# Binder substitutions against a PadR regulator

The target is Transcription regulator PadR N-terminal domain-containing protein.

Target sequence: MRTAVLAVVADGPRHGYEIIQEITGRSGGQWKPSPGSVYPMLSQLEDEGLVRSEQTEGRRVVHLTEEGTRHVEEHRAELDAVWAPFAEDAEAAESDPATGLVTELGRLAAAARQVAEAGSEAQVASATEALTEARKALYRLLAE

Starting binder: SEAAAEAAAQARHIEALKKLKKALLEIYELLEAFERQLERELRRLRREGAGDDDPEVRRLRHILRFIDVAKRNDDRAIRDAQDEIERRRRQ

Predicted structure:
């Protein structure tokens, strides 16, 4: 866990929950750490001087320190290797036709999230229509 | 009046967000139905003696992981739609 948390923060500042999401994503869902394990690990890394938390505009964001940056540079190969066990399985799963279908459904939901947050009434209505038509098309395939 | 027109426009926007949220919930239910189907198939394979290294067991487990990611994205979209509905109601 320690190595994976550092690897995620090394790629850019993150909120603690975003760190959980990145580990889950980079491991293809094989590793789903809890807040109860990630937040104590962040506290320990901060005590070691490798990361720091900053409260900016009501958000707590985790950054590497200068010492953290040197640590990452010295251990880059080890940090990159933490993902290697998951890479082959994730690539094979992504090539499977069923995985491709599920991935597109998730991407549609992620795009709809942005429309819900920032879209006009017309954009929200158009997104709803697009999702509805996609769902209906899938059901038509299953009824064959 | 202008106040009535603004209230009507706000109500229409909230209604559009509710319909979007409902569409996202229906996609979530589709993902859950697929998840349950694959979980049943995985249990069947294991009853037939397939181990964790069996290629079909590994395939189904990988698809289930992608379903979990898709469900999380959908759930966040549902929550964001609800949060926007509530923000607009306070106005």
């Amino acid at each position: 866990m320690r190595t994976a948390v550092l690897a995620v923060v090394a790629d850019g500042p993150r909120h603690g929950y975003e760190i959980i999401q990145e580990i889950t994503g980079r491991s293809g869902g094989q590793w789903k750490p809890s807040p109860g394990s990630v937040y104590p690990m962040l506290s320990q890394l901060e005590d070691e001087g490798l990361v720091r938390s900053e409260q900016t505009e009501g958000r707590r964001v985790v950054h590497l320190t200068e010492e953290g940056t040197r640590h990452v540079e010295e251990h880059r190969a080890e940090l990159d290797a933490v993902w290697a066990p998951f890479a082959e399985d994730a690539e094979a799963a992504e090539s499977d036709p069923a995985t491709g279908l599920v991935t597109e459904l998730g991407r549609l939901a992620a795009a709809a999230r942005q429309v819900a947050e920032a879209g006009s009434e017309a954009q929200v209505a158009s997104a709803t229509e697009a999702l509805t038509e996609a769902r209906k098309a899938l059901y038509r395939l299953l009824a064959e | 009046s202008e106040a009535a027109a603004e209230a009507a426009a706000q109500a229409r926007h909230i209604e559009a967000l509710k319909k979007l949220k409902k569409a996202l919930l229906e996609i979530y239910e589709l993902l859950e139905a697929f998840e349950r189907q694959l979980e049943r198939e995985l249990r069947r394979l294991r009853r037939e003696g397939a181990g964790d290294d069996d290629p079909e067991v590994r395939r189904l487990r990988h698809i289930l992981r992608f379903i979990d990611v898709a469900k999380r994205n959908d759930d966040r979209a549902i929550r964001d739609a609800q949060d926007e509905i509530e923000r607009r109601r306070r106005q």

Every structure and outcome here reflects a computational prediction of the interface, not a laboratory measurement.

## The middle of binder helix 2

Candidate 1. For binding to the target, is the binder substitution Phe66→His an upgrade or a downgrade?

Result: A predicted upgrade. Phe66 rests against target Thr99. Histidine keeps that contact and adds a hydrogen bond to target Thr103, so a polar ring probably suits these hydroxyl-bearing neighbours better. This candidate becomes the parent sequence, the best design so far and the basis for the next comparison.

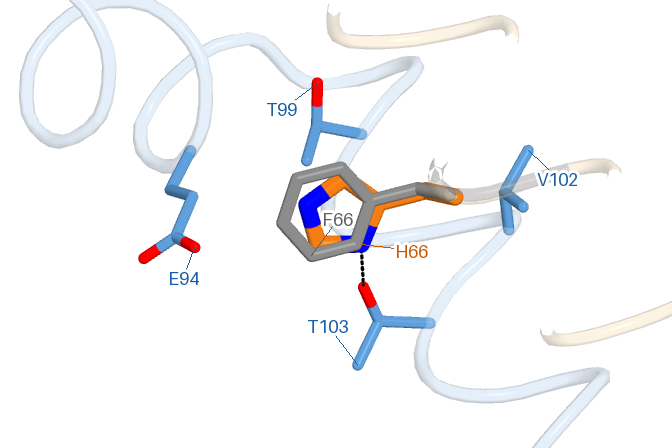
Phe66→His, with the old side chain gray, the new one orange, and target Glu94, Thr99, Val102 and Thr103 blue. Dashes in these pictures mark polar contacts in a single prediction; the discussion ignores those that don't recur across predictions.

Candidate 2. Does binding get worse or better with Asn73→Phe?

Result: Most likely neither, by the prediction. Asn73 hydrogen-bonds to the backbone of target Gly106, whereas phenylalanine lies against target Gly106 and Ala110. The added packing may simply offset the lost bond. The parent sequence stays.

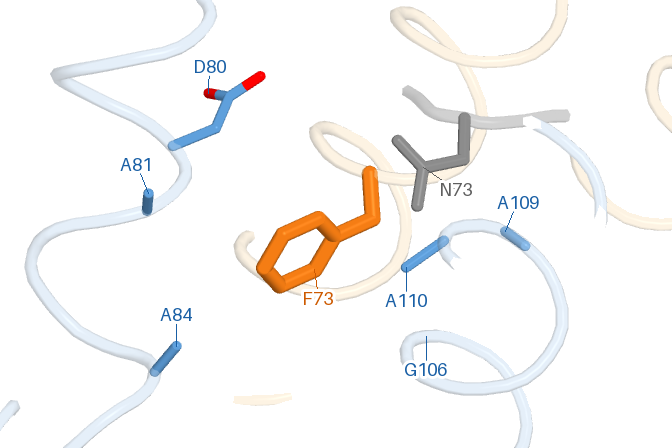
Asn73→Phe beside target Gly106, Ala109 and Ala110.

## Along binder helix 1

Candidate 3. In the computational model, does Leu20→Phe tighten or loosen the complex?

Result: It loosens the modelled complex. Leu20 sits among target Ala116, Val124, Ala127 and Thr128. Phenylalanine also reaches target Ala112, Val115 and Leu131, but the backbone hydrogen bond to Thr128 disappears and contacts shift elsewhere. The ring may be too bulky to leave the helix seated as before, and leucine is kept.

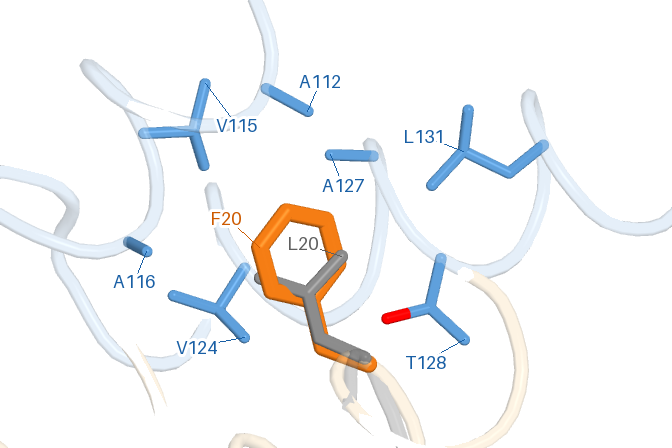
Leu20→Phe among target Ala112, Val115, Ala116, Val124, Ala127, Thr128 and Leu131.

Candidate 4. Is Ala16→Ser an upgrade or a downgrade for binding?

Result: A large predicted downgrade. Ala16 meets target Val124 in a small nonpolar contact. The variant has no reliably modelled arrangement to inspect, but burying a hydroxyl against valine could cost it hydrogen bonds to water with nothing in return.

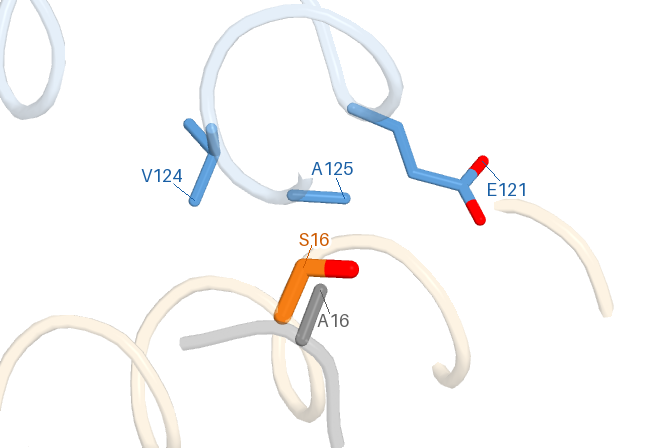
Ala16→Ser near target Glu121, Val124 and Ala125.

Candidate 5. Does binding get worse or better with Phe34→Arg?

Result: Much worse, according to the prediction. Phe34 covers target Ala98 and Val102, and with arginine the binder cannot be placed with confidence. A charged side chain is probably a poor replacement on this hydrophobic patch.

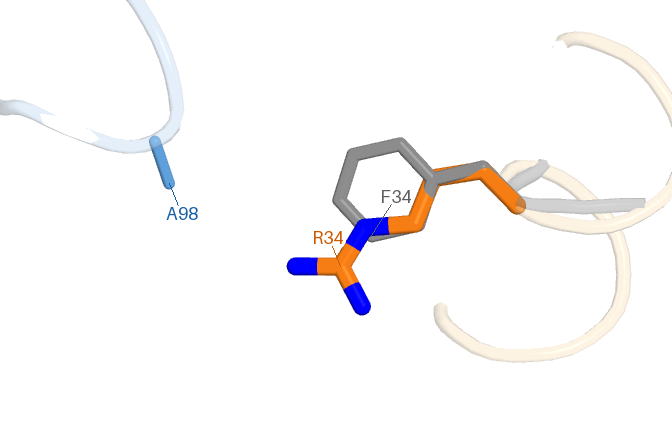
Phe34→Arg with target Ala98.

Candidate 6. Does Leu24→Ala/Ile27→Lys/Asp52→Glu tighten or loosen the modelled complex?

Result: It is predicted to loosen it greatly. Leu24 touches target Ala109 and Leu131, Ile27 touches target Leu105 and Leu131, and Asp52, in a binder loop, has no consistent partner. No dependable structure emerges for the variant. Shrinking one nonpolar side chain and charging another plausibly spoils the packing, though the individual effects cannot be separated.

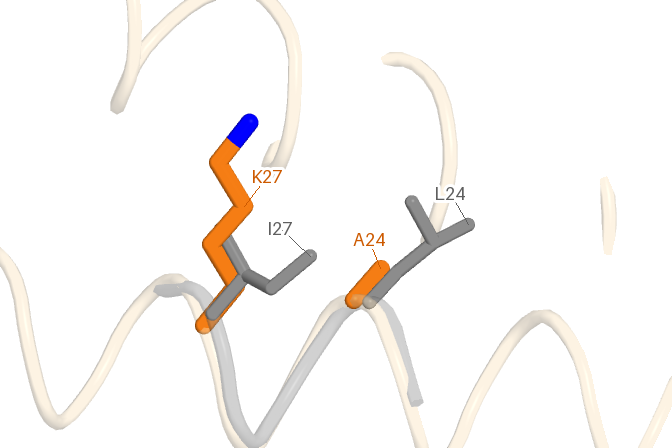
Leu24→Ala/Ile27→Lys, with no target residue near enough to draw.

Candidate 7. For binding, is His13→Asn an upgrade or a downgrade?

Result: A large downgrade in the model. His13 hydrogen-bonds to the backbone of target Gly119 and leans on target Ser120 and Glu121. Asparagine may be too small to cover this spot, although the variant's placement is too uncertain to check. The parent sequence still carries only Phe66→His.

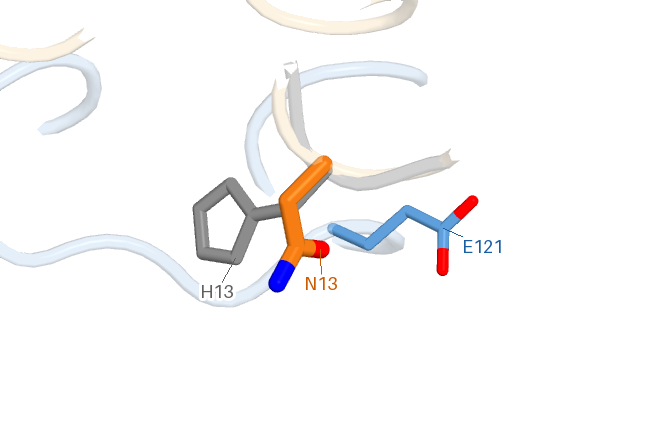
His13→Asn with target Glu121.

## Binder helix 2 and position 13

Candidate 8. Does binding get worse or better with Asp80→Ala?

Result: Much better, the model predicts. Binder Asp80, on helix 2, forms a salt bridge with target Arg113 but also lies close to the negative charge of target Glu117. Alanine gives up the bridge and settles against Glu117. Removing the repulsion appears to be worth more than keeping the ion pair. Ala80 joins the parent sequence.

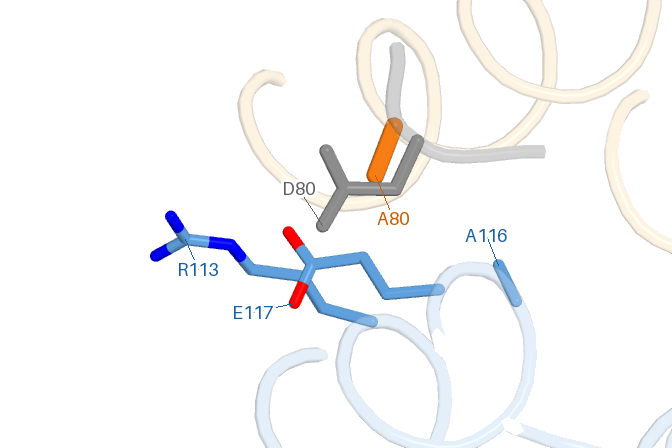
Asp80→Ala facing target Arg113, Ala116 and Glu117.

Candidate 9. Does His62→Phe/Asn73→Phe/Ile78→Arg, all on helix 2, tighten or loosen the complex?

Result: Neither; predicted binding is about unchanged. Phe62 keeps histidine's contact with target Thr99 but loses target Ala93. Phe73 touches target Gly106 without asparagine's hydrogen bond, and neither side chain at binder position 78 engages the target steadily. Helix 1 gains some packing, while binder His66 loses its bond to target Thr103. These changes may cancel, and none is retained.

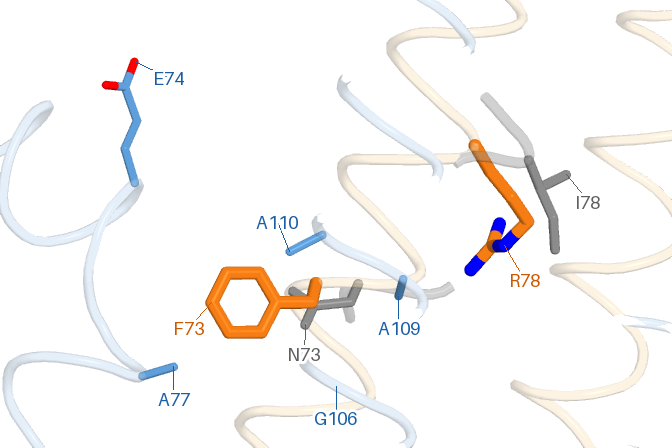
Asn73→Phe/Ile78→Arg with target Glu74, Ala77, Gly106, Ala109 and Ala110.

Candidate 10. Is Arg72→Asp/Asn73→Phe/Arg76→Glu an upgrade or a downgrade for binding?

Result: A predicted upgrade. Arg72 has no regular partner, whereas Asp72 meets target Met1 and Trp31. Phe73 trades the hydrogen bond to target Gly106 for packing that extends to target Gln30 and Trp31. Arg76 holds a positive charge beside target Arg113; Glu76 removes that conflict, touches target Pro33 and hydrogen-bonds to target Ser34 and Ser37.

Helix 2 thus engages more of the target, plausibly helped by a carboxylate that can accept bonds from serines. No single substitution can take the credit, and Phe73 alone makes little difference in an earlier background. All three enter the parent sequence.

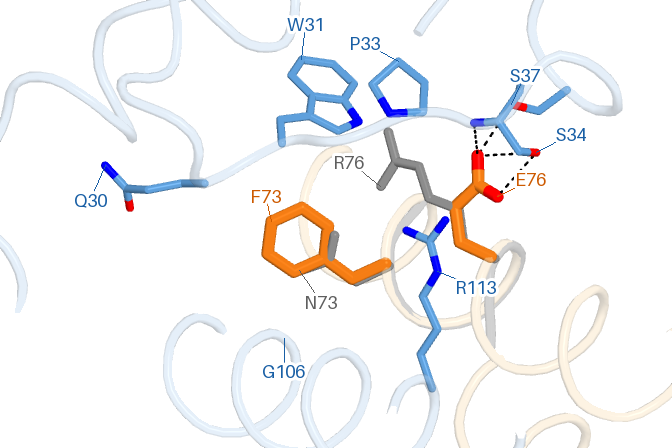
Asn73→Phe/Arg76→Glu with target Gln30, Trp31, Pro33, Ser34, Ser37, Gly106 and Arg113.

Candidate 11. Does binding get worse or better with His13→Gln on helix 1?

Result: Most likely neither, in the model. Like histidine, glutamine bonds to the backbone of target Gly119 and touches target Glu121, where it adds a hydrogen bond. Being a carbon longer than asparagine may give it the necessary reach. His13 stays.

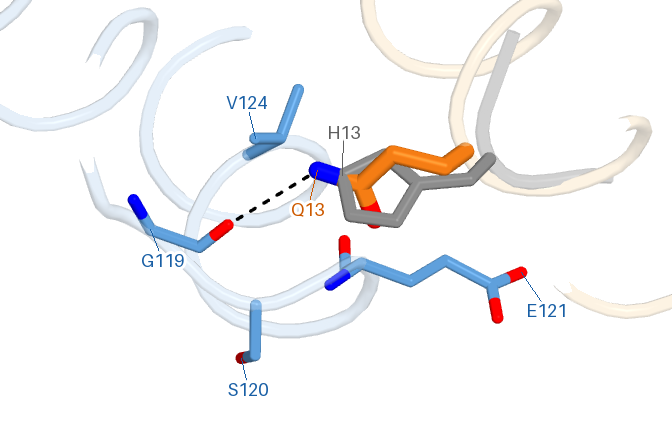
His13→Gln beside target Gly119, Ser120, Glu121 and Val124.

Candidate 12. In the model, does Leu24→Gln/Glu76→Arg/Ala77→Leu tighten or loosen the complex?

Result: It loosens the modelled complex greatly. Gln24 only grazes target Leu131, which leucine rests against. Arg76 forfeits the bonds to target Ser34 and Ser37 and again brings a like charge to target Arg113. Leu77 extends alanine's contact with Arg113 to target Ala109 and Ala112. The losses at binder positions 24 and 76 are plausible causes, but neither is tested alone.

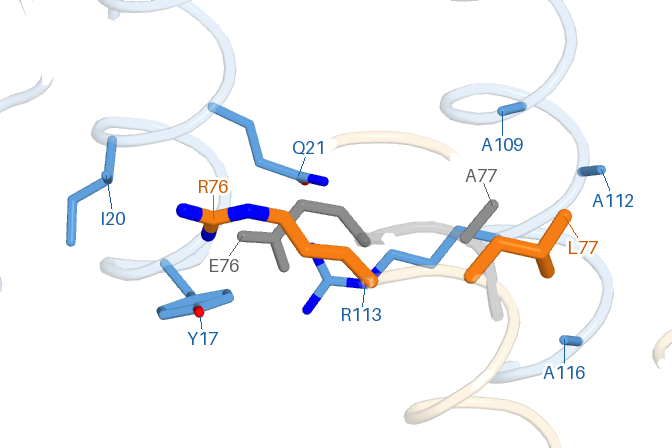
Glu76→Arg/Ala77→Leu with target residues including Ala109, Ala112, Arg113 and Ala116.

Candidate 13. For binding, is Phe73→Val/Glu76→Asp/Ala80→Asp an upgrade or a downgrade?

Result: A large computed downgrade. Val73 still touches target Trp31 but exchanges target Gln30 and Gly106 for Ala109 and Ala110. The shorter Asp76 bonds to target Ser37 but no longer to Ser34. Asp80 restores both the salt bridge to target Arg113 and the repulsion with target Glu117. Candidate 8 suggests that this reversal contributes to the decline.

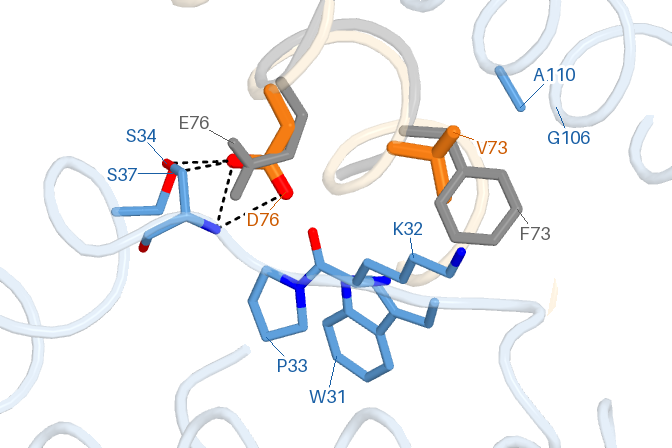
Phe73→Val/Glu76→Asp near target Trp31, Ser34, Ser37, Gly106 and Ala110.

Candidate 14. Does binding get worse or better with Arg59→Lys/Val69→Trp/Glu84→Leu, spread along helix 2?

Result: Much worse, by the prediction. Lys59 loses arginine's salt bridge to target Asp96. Trp69 keeps valine's contacts with target Pro85 and Phe86 and adds target Trp31 and Thr103. Leu84 lies against target Ala116 and Glu117, which glutamate only brushes. Elsewhere, binder His13 loses its bond to target Gly119. The missing bridge or a shift forced by extra bulk could outweigh the new packing.

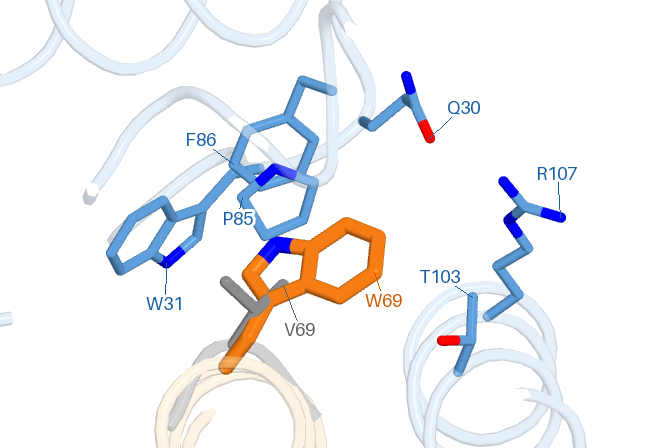
Val69→Trp among target Trp31, Pro85, Phe86 and Thr103.

Candidate 15. Does Phe73→Tyr/Glu76→Asp/Ala81→Ile tighten or loosen the complex?

Result: It loosens the predicted complex. Tyr73 keeps target Gly106 but loses Gln30 and Trp31. Asp76 forms a salt bridge with target Arg113 in place of the bonds to target Ser34 and Ser37. Ile81 makes fuller contact with target Ala116 than alanine does. Withdrawal from the target's Gln30 to Ser37 stretch may explain the net loss, and the parent sequence remains candidate 10.

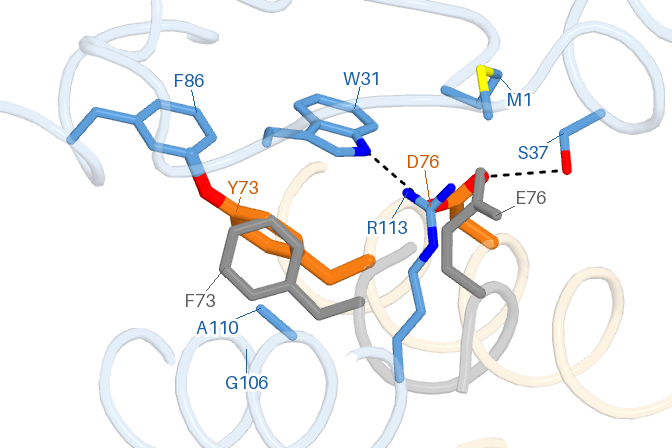
Phe73→Tyr/Glu76→Asp with target Trp31, Ser37, Gly106 and Arg113.

## Helix 1 and the target's C-terminal region

Candidate 16. Is Ile27→Tyr an upgrade or a downgrade for binding?

Result: Neither; a predicted sideways move. Tyrosine preserves isoleucine's contact with target Leu131, adds target Leu105 and Leu108, and hydrogen-bonds to the Leu105 backbone. The contacts do not explain why no gain follows. Ile27 is kept.

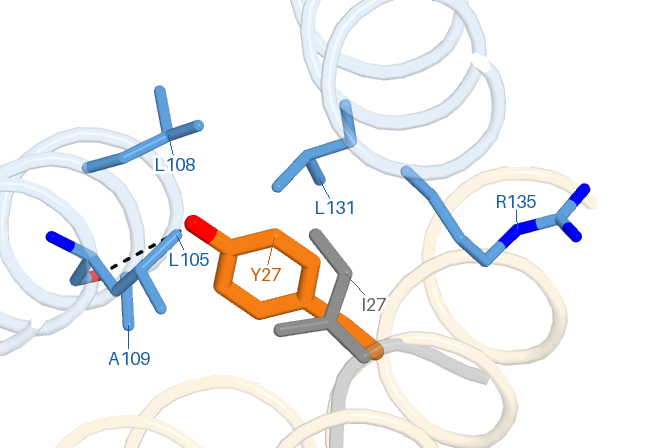
Ile27→Tyr beside target Leu105, Leu108 and Leu131.

Candidate 17. Does binding get worse or better with Leu30→Met?

Result: Most likely neither, as modelled. Both side chains lie against target Arg135 and Tyr139, and their similar size and nonpolar character probably make them interchangeable here. The parent sequence is unchanged.

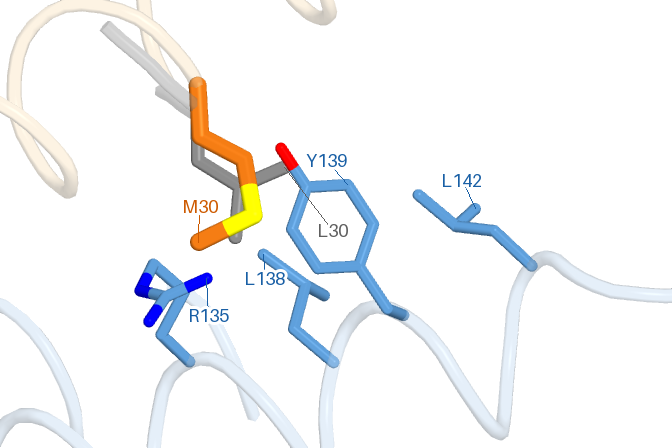
Leu30→Met near target Arg135, Leu138, Tyr139 and Leu142.

Candidate 18. In the model, does His13→Trp tighten or loosen the complex?

Result: Neither; the modelled complex is about as tight. Tryptophan keeps the packing against target Ser120 and Glu121 but lacks the bond to target Gly119. Together with the asparagine and glutamine variants, this suggests that sufficient size matters more than that particular bond. His13 remains.

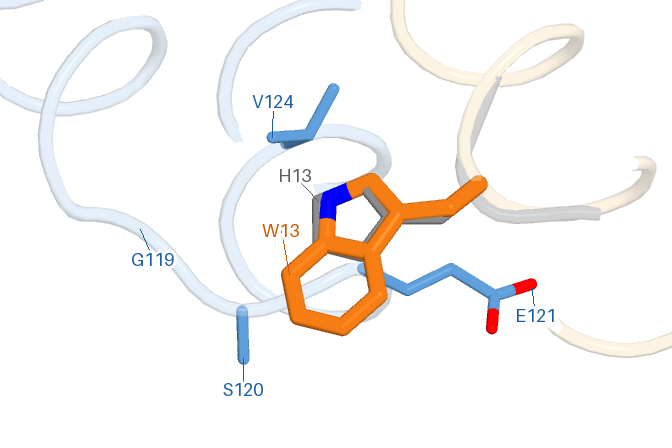
His13→Trp beside target Gly119, Ser120, Glu121 and Val124.

Candidate 19. For binding, is Leu30→Tyr an upgrade or a downgrade?

Result: Neither; the prediction is a sideways move. Tyrosine leaves leucine's partners, target Arg135 and Tyr139, for target Leu105. One patch of packing seems to compensate for the other, and Leu30 stays.

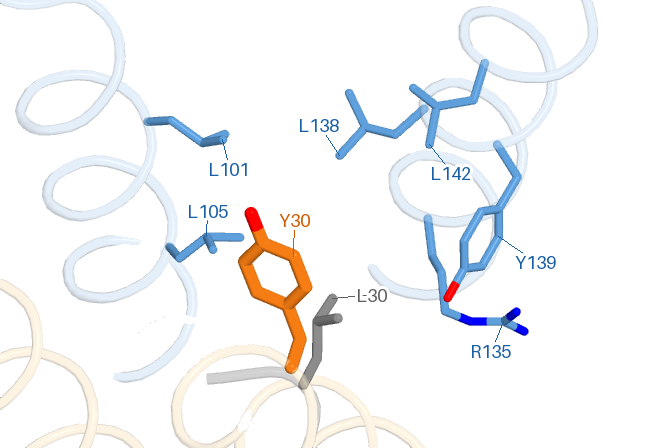
Leu30→Tyr with target Leu105, Arg135 and Tyr139.

## The whole interface

The best design overall is candidate 10, which carries Phe66→His/Arg72→Asp/Asn73→Phe/Arg76→Glu/Asp80→Ala and is predicted to bind far better than the starting binder.

Final sequence: SEAAAEAAAQARHIEALKKLKKALLEIYELLEAFERQLERELRRLRREGAGDDDPEVRRLRHILRHIDVAKDFDDEAIRAAQDEIERRRRQ

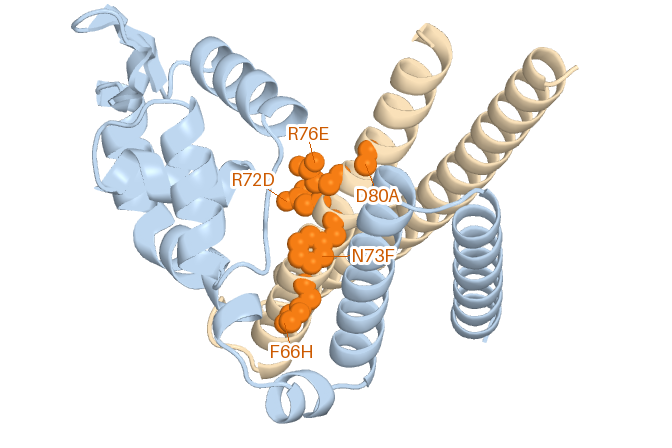
The final complex, with the target pale blue, the binder pale orange and the side chains that differ from the start as orange spheres.

On binder helix 1, the predictions favor a nonpolar face: Ala16 and Leu20 against target Val124, Leu24 and Ile27 against target Leu131, and Phe34 against target Val102. Binder position 13 accepts histidine, glutamine or tryptophan, position 27 also takes tyrosine, and position 30 takes leucine, methionine or tyrosine. Asn13, Ser16, Phe20 and Arg34 are best avoided in the binder.

On helix 2, they favor His66 bonding to target Thr103 and a small, neutral Ala80 beside target Glu117. They also favor binder Asp72, aromatic Phe73 and Glu76 as a group, reaching target Trp31, Ser34 and Ser37. Binder Arg59, paired with target Asp96, and the compact Val69 are worth keeping, though that evidence comes from combined substitutions. The predictions disfavor designs that bring like charges to target Arg113 or Glu117, and they do not reliably reward extra bulk even when it touches more of the target.